# Shaping a minibinder against GDP-mannose pyrophosphatase

A tryptophan on a loop marks this site on GDP-mannose pyrophosphatase from Hyphomicrobiales, amid a mix of aromatic and charged residues. The binder is a helical protein of 65 residues.

Target: MKRTQYPLRTPWFSVRADDCVTGSNVEIASYYTLEFPDFVHVLATSGDDVVLVRQYRHAYKGLSLELPGGIMDAGESDPVAAAARELEEETGYGQGLWKHVMALSVDPARQANKLHFVRAEDVVTGAARPEATEDIETVLVSRDEALRLARTGGIVNAGHAAFVLIGLGA

Starting binder: SSAKEKLKKAKTFEERLEVLGEALEENIPSKKMRREIMLAVAARYLDGEEKLIEAIEELIEYLEQ

Here is the predicted structure of the unmutated complex.
């Protein structure tokens, strides 16, 4: 017999507990899963230019090169639309040809949410965005440089580096 | 030190998370950043409640310097 309970519900995430019958049919064991919102990462290109963002991270006391992206908002169900919103908010780039490439898990043993890899080709920059994320700088690198950075630790976020390699045909 | 005092009174893990959420709201204007920080803390929930409580205490102490 299987039962599902929520020992923790918060505005940010939930914890789900599933009670399972073991092989003995007498023992009940709980399996715990984190229910997070889905995340999006955007691989956006304009010709040979790959659109990255650079942020100063106080914890690292240095700059970090990253893909645009973020956490999907409550009520957002389309990862492509969420990716487009994040790209525009962070960089001012938009338009182009959009494709959901794949959904992966951050940690399938512990988390139920998906990490969506979204590809955007032929993006263009629009008007300057308001300073909602004043510590973010748009950085353009060539496709070859993006691949080199992903292979050599220049993009420290594992999911970002993986998507650069997958999306640019490594 | 208002968040530190509330944390001393917290008896459950849920109460400690609420105190952290309030401290983040008071000290970090970006909603996106507050969500990212909360989920980073929450990702450690299944590693052990004691380590997660220590992380919450350290973060609140940092925020209220």
């Amino acid at each position: 017999m299987k039962r599902t309970q929520y020992p923790l519900r918060t505005p940010w995430f939930s914890v789900r507990a599933d009670d399972c019958v073991t092989g003995s049919n007498v023992e009940i064991a709980s399996y715990y899963t984190l229910e997070f919102p889905d995340f999006v990462h955007v691989l956006a290109t304009s010709g040979d230019d790959v659109v990255l963002v650079r942020q100063y991270r106080h914890a690292y006391k240095g700059l970090s090169l990253e893909l645009p992206g973020g956490i999907m908002d409550a009520g957002e169900s389309d990862p492509v639309a969420a990716a487009a919103r994040e790209l525009e908010e962070e960089t001012g780039y938009g338009q182009g040809l959009w494709k959901h490439v794949m959904a992966l898990s951050v940690d399938p043993a512990r988390q139920a949410n998906k990490l969506h890899f979204v590809r955007a080709e032929d993006v263009v920059t629009g008007a300057a965005r308001p300073e909602a994320t004043e510590d973010i700088e748009t950085v353009l690198v060539s496709r070859d440089e993006a691949l080199r950075l992903a292979r050599t630790g220049g993009i420290v976020n594992a999911g970002h580096a993986a998507f650069v390699l997958i999306g640019l045909g490594a | 030190s208002s968040a530190k005092e509330k944390l001393k009174k917290a008896k459950t893990f849920e109460e400690r998370l609420e105190v952290l959420g309030e401290a983040l709201e008071e000290n970090i204007p970006s909603k996106k950043m507050r969500r990212e920080i909360m989920l980073a803390v929450a990702a450690r929930y299944l590693d052990g409640e004691e380590k997660l409580i220590e992380a919450i205490e350290e973060l609140i102490e940092y925020l209220e310097q």

All structures and binding outcomes here are predictions, with no experimental measurements behind them. Each design mutates the running best binder, initially the starting sequence, and is compared with it.

## Along the binder's helices

What does A42Y do to binding?

Prediction: Negative. Neither the small alanine nor the bulky tyrosine on helix 3 gives a reliably placed binder, so contacts cannot explain the drop.

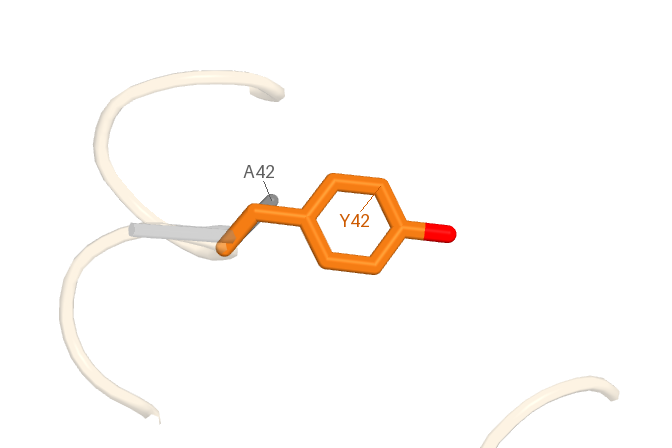
A42Y, with the old binder overlaid on the new pose, shows the old side chain in gray and the new in orange; target residues, blue elsewhere, are too distant to appear. Here and below, any dashes link polar atoms that lie close in one sampled model; some don't hold up in repeat predictions, and the text doesn't count them.

How does D47N affect the favourability of binding?

Prediction: It goes down. Helix 3 loses a negative charge, but both placements are uncertain and the cause is unclear.

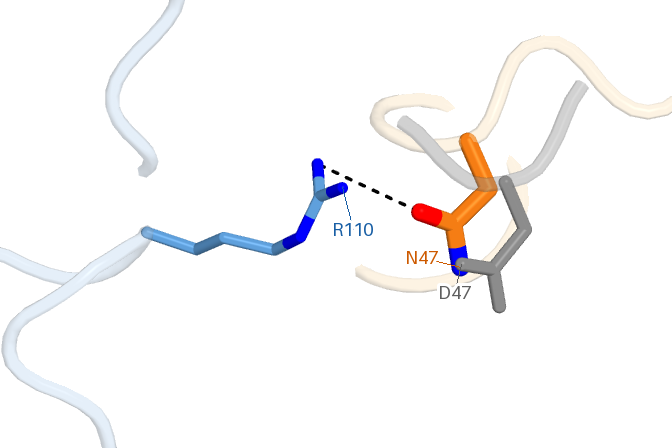
D47N beside the target's Arg110.

Is E18M worth synthesizing for tighter binding?

Prediction: Yes, probably. The binder now has a defined position, with its Met18 on helix 2 resting against the target's Pro11 and Trp12. A flexible, nonpolar chain plausibly suits these rings better than charged glutamate. This design becomes the running best.

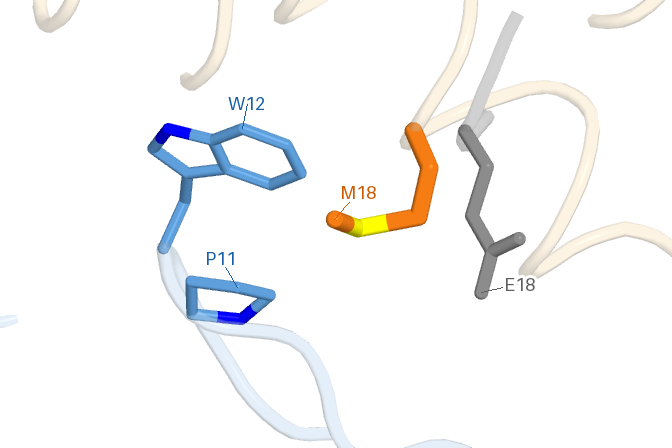
E18M with the target's Pro11 and Trp12.

## The aromatic patch and its charged neighbours

What is the effect of L39Y on binding?

Prediction: Strongly negative. The binder's Leu39, on helix 3, nestles among the target's Trp12, Phe13, Phe36, Phe39 and Ile71. Tyrosine leaves no dependable complex, perhaps because its longer, hydroxyl-tipped side chain cannot fit this nonpolar pocket.

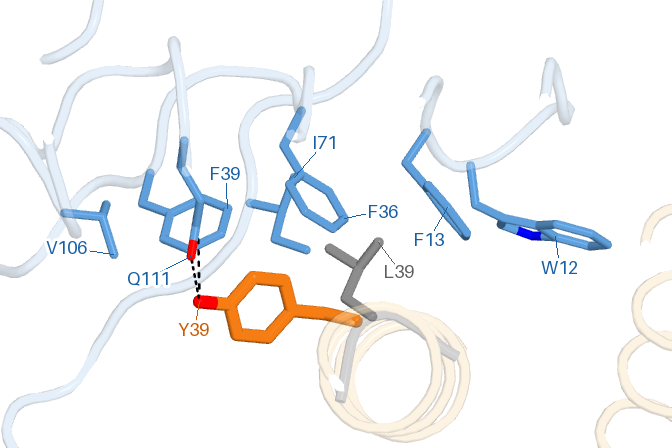
L39Y among the target's Trp12, Phe13, Phe36, Phe39 and Ile71.

How does binding respond to E36R with L46E?

Prediction: It becomes far less favourable. On helix 3, the binder's Glu36 forms a salt bridge with the target's Arg57, while its Leu46 lies against the target's Tyr32, Leu34 and Arg110. The mutant has no clear placement. Reversing a charge, charging a nonpolar contact, or both could be responsible.

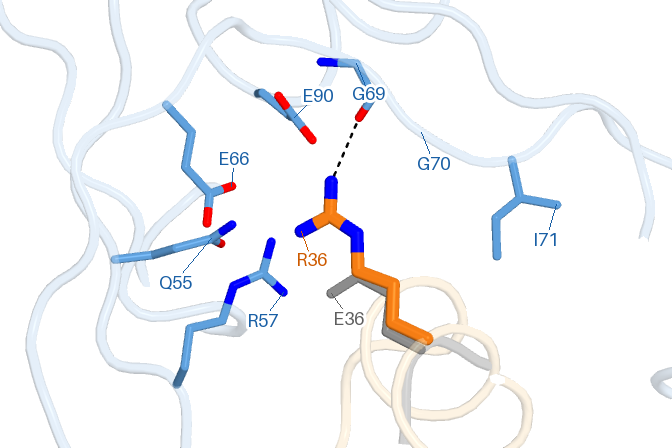
E36R near the target's Gln55, Arg57 and Glu66.

Would R35Y be worth making to tighten binding?

Prediction: Probably not; binding looks about the same. The binder's Arg35, on helix 3, hydrogen-bonds to the backbone of the target's Ile71 and Met72, leans on that isoleucine and pairs with the target's Asp73. Tyrosine instead packs against the target's Trp12, Phe36, Pro37 and Ile71.

Elsewhere, binder Leu17 gains target Leu8 and Thr10, and binder Lys31 takes over the salt bridge, but binder Leu39 loses target Trp12, Phe13 and Ile71. The gains and losses seem to cancel, and the running best keeps arginine.

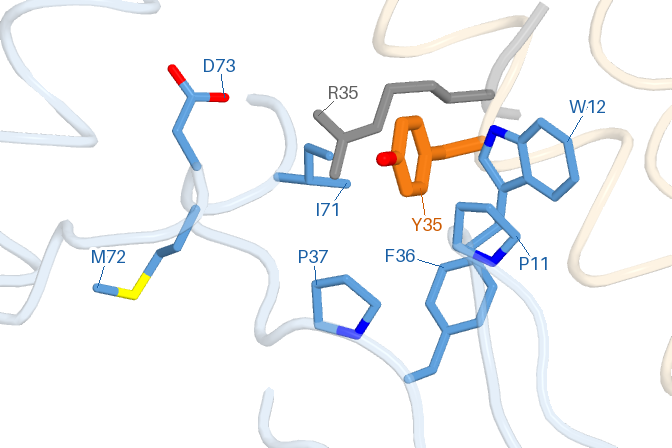
R35Y with the target's Trp12, Phe36, Pro37, Ile71, Met72 and Asp73.

What do S30Q and K32R together do to binding?

Prediction: The effect is strongly negative. The binder's loop residue Ser30 only grazes the target's Thr133, whereas its Lys32, on helix 3, hydrogen-bonds to the backbone of target Gly69 and forms a salt bridge with target Glu90. Docking becomes uncertain. Arginine's broader tip may fit poorly, though the mutations cannot be separated here.

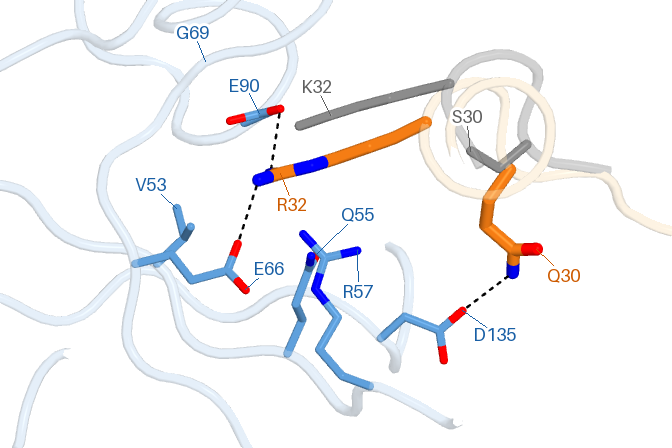
K32R and S30Q, with the target's Glu66, Gly69, Glu90 and Asp135.

How is the favourability of binding affected by E14F with K32H?

Prediction: It falls sharply. The binder's Glu14, on helix 2, touches the target's Leu8, but the mutant finds no settled position. Histidine, shorter and mostly uncharged, may miss lysine's polar partners; phenylalanine could also contribute.

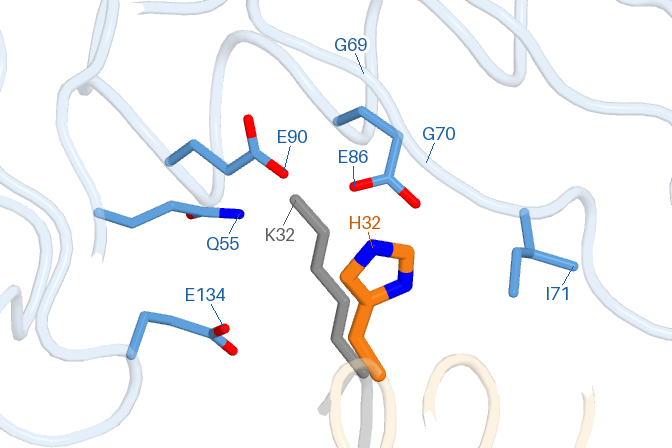
K32H, overlaid on the earlier pose, near the target's Gly69, Glu86 and Glu90.

Is K32S a good candidate for tighter binding?

Prediction: No, it probably binds far worse. This mutation alone leaves the complex unresolved. Serine presumably lacks both the reach for the target's Gly69 backbone and the charge for its Glu90.

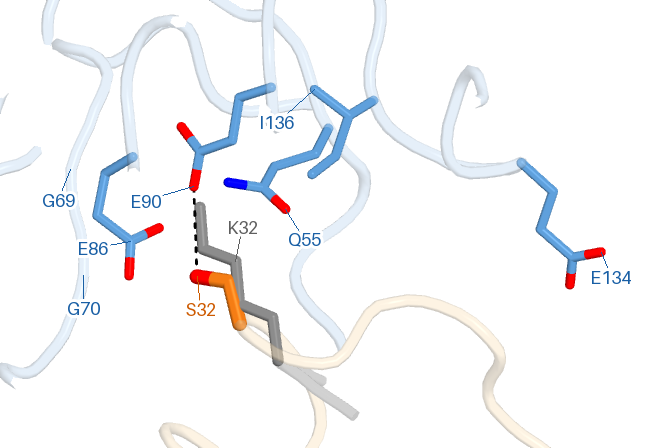
K32S with the target's Gly69, Glu86 and Glu90.

What effect does A42I have on binding?

Prediction: A large negative one. The binder's Ala42 sits against the target's Phe13 and Phe36, and isoleucine yields no convincing fit. Since tyrosine also fares worse in the starting design, space here is probably tight.

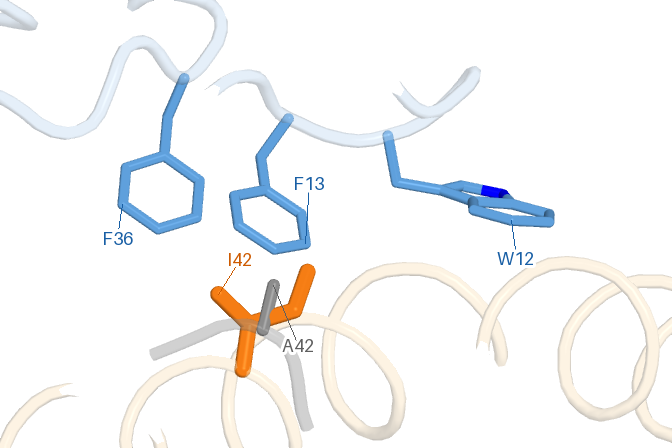
A42I beside the target's Trp12, Phe13 and Phe36.

How does M18T change the favourability of binding?

Prediction: It goes down. Methionine covers the target's Pro11 and Trp12, while threonine merely brushes the tryptophan, suggesting that nonpolar reach matters. Binder Tyr62 gains a contact with target His58, and binder Ala43 loses its contact with target Phe36.

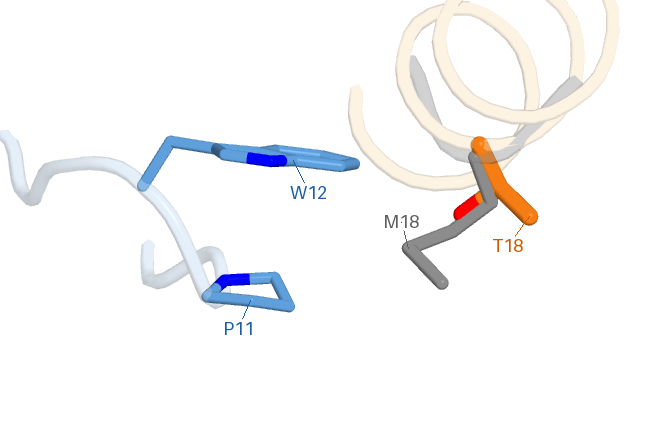
M18T with the target's Pro11 and Trp12.

Does K32F merit synthesis if the goal is tighter binding?

Prediction: No, binding looks much weaker. Phenylalanine supplies bulk but cannot reproduce lysine's bonds to the target's Gly69 and Glu90, which may be why no stable placement emerges.

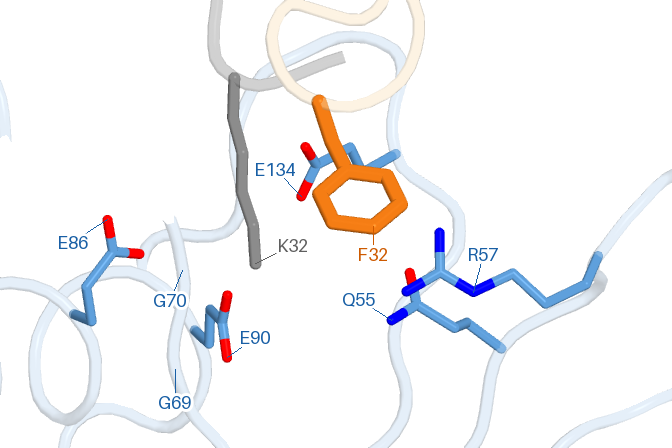
K32F near the target's Gly69, Glu86 and Glu90.

What is the combined effect of E36D and L39Y?

Prediction: Strongly negative. The binder's position becomes uncertain. Aspartate keeps the charge but might fall short of the target's Arg57. However, L39Y alone causes a large loss, so this design says little about aspartate.

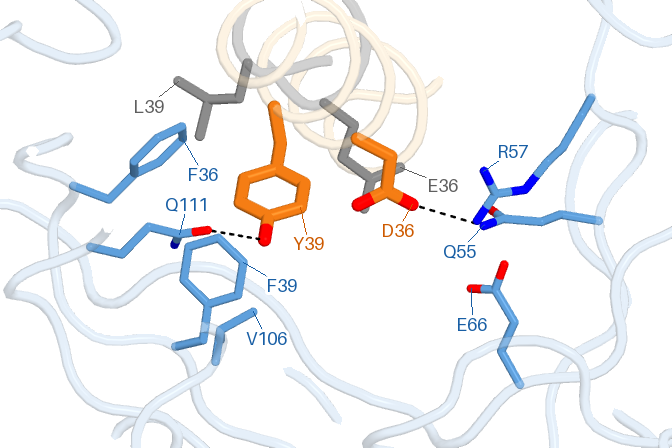
L39Y and E36D with the target's Phe36, Phe39 and Arg57.

What happens to the favourability of binding with M38Y?

Prediction: It drops steeply. The binder's Met38, on helix 3, rests on the target's Trp12, while tyrosine gives no trustworthy arrangement. A rigid ring may be unable to mould itself around the tryptophan as methionine can.

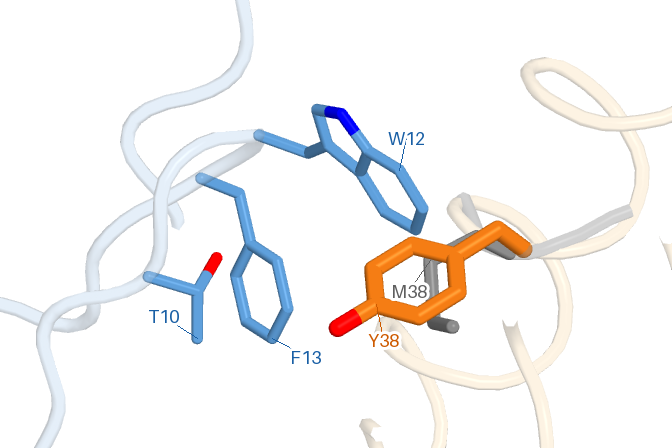
M38Y beside the target's Thr10, Trp12 and Phe13.

Is R35L worth making for higher affinity?

Prediction: No, it likely binds far worse. Leucine cannot make arginine's backbone hydrogen bonds or its salt bridge to the target's Asp73, and docking becomes unreliable. Tyrosine is tolerated here, perhaps because its larger ring offers alternative packing beyond leucine's reach.

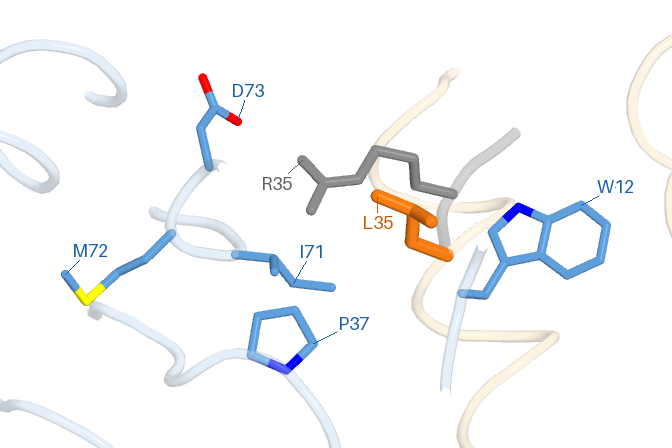
R35L with the target's Ile71, Met72 and Asp73.

## Around the rim of the interface

What does F13L do to binding?

Prediction: The effect is strongly positive. Both side chains, on helix 2, contact the target's Leu8. Binder Leu17 now reaches that residue too, and binder Tyr45 meets target Tyr32. Meanwhile, binder Ala43 loses target Phe36, and binder Asp47 loses its salt bridge to target Arg110. The smaller leucine may let the helices settle more snugly. F13L joins E18M in the running best.

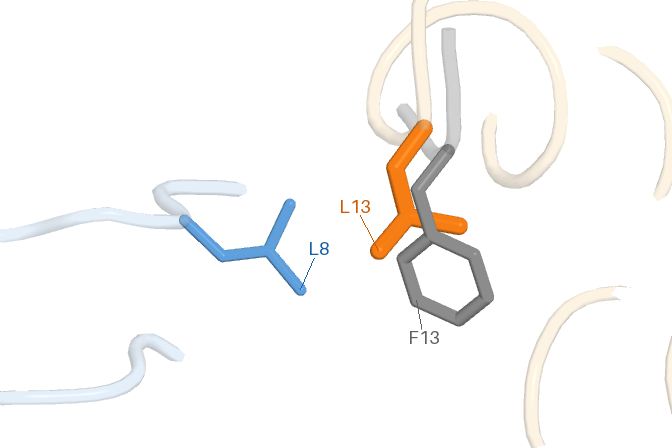
F13L beside the target's Leu8.

How does S30D affect the favourability of binding?

Prediction: It goes far down. The binder's Ser30 has no persistent target contact in the running best, yet aspartate leaves the complex ill-defined. Lost contacts do not explain this; repulsion from nearby acidic target residues or a disturbed binder loop might.

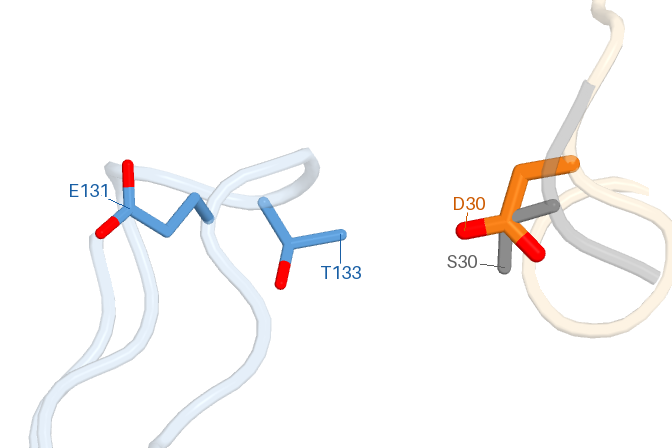
S30D near the target's Glu131 and Thr133.

Is M33Q with A43Q worth synthesizing for tighter binding?

Prediction: Yes, likely worth it. On helix 3, the binder's Met33 has no lasting target partner, whereas glutamine lightly touches the target's Thr133 and Glu134. The binder's Ala43 only skims target Leu34, whereas glutamine hydrogen-bonds to target Gln111. Polar amides plausibly suit these polar loop residues, but neither mutation is tested alone. Both are carried forward.

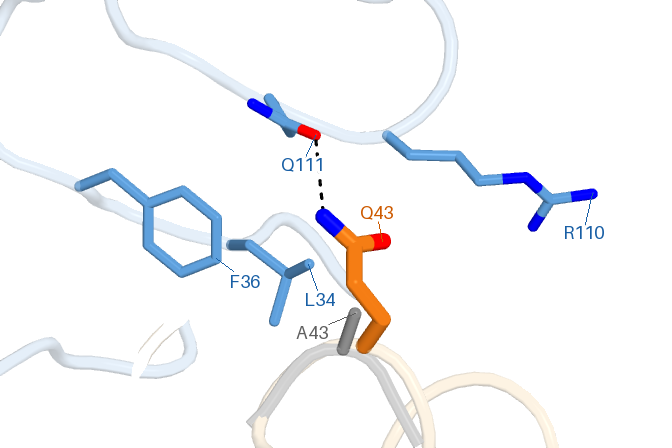
A43Q with the target's Leu34, Phe36, Arg110 and Gln111.

## What this target wants

The best design overall carries F13L, E18M, M33Q and A43Q. It is predicted to bind far better than the start, with a confidently modelled interface.

Final binder: SSAKEKLKKAKTLEERLMVLGEALEENIPSKKQRREIMLAVAQRYLDGEEKLIEAIEELIEYLEQ

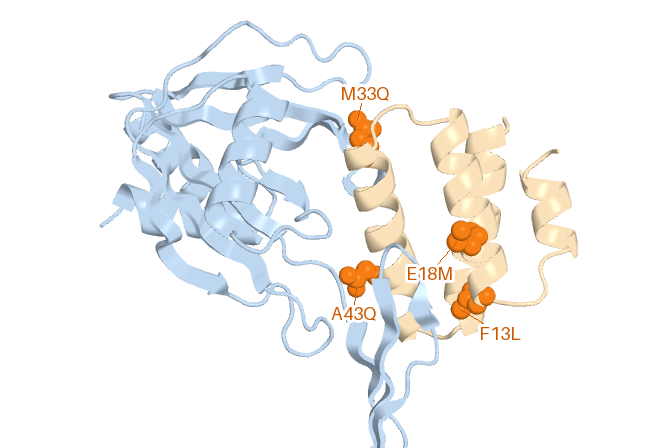
The final complex, with the target pale blue, the binder pale orange and side chains that differ from the start as orange spheres.

The predictions favour a closely fitted nonpolar face against the target's Trp12, Phe13 and Phe36. The binder supplies leucine at 39, flexible methionines at 18 and 38, and a small alanine at 42. On the flanks, its Leu13 and Leu17 cover target Leu8, and its Tyr45 and Leu46 meet target Tyr32.

They also favour long, complementary polar side chains: binder Lys32 for the target's Gly69 backbone, Glu86 and Glu90, and binder Arg35 for target Asp73 and the adjacent backbone, although tyrosine serves about as well at 35. Binder Glu36 pairs with target Arg57, and binder Gln43 with target Gln111, but evidence for these comes only from combined mutations.

On the binder, the predictions argue against tyrosine at 38 or 39, extra bulk at 42, a short or acidic residue at 18, leucine at 35, aspartate at 30, and giving up the lysine at 32.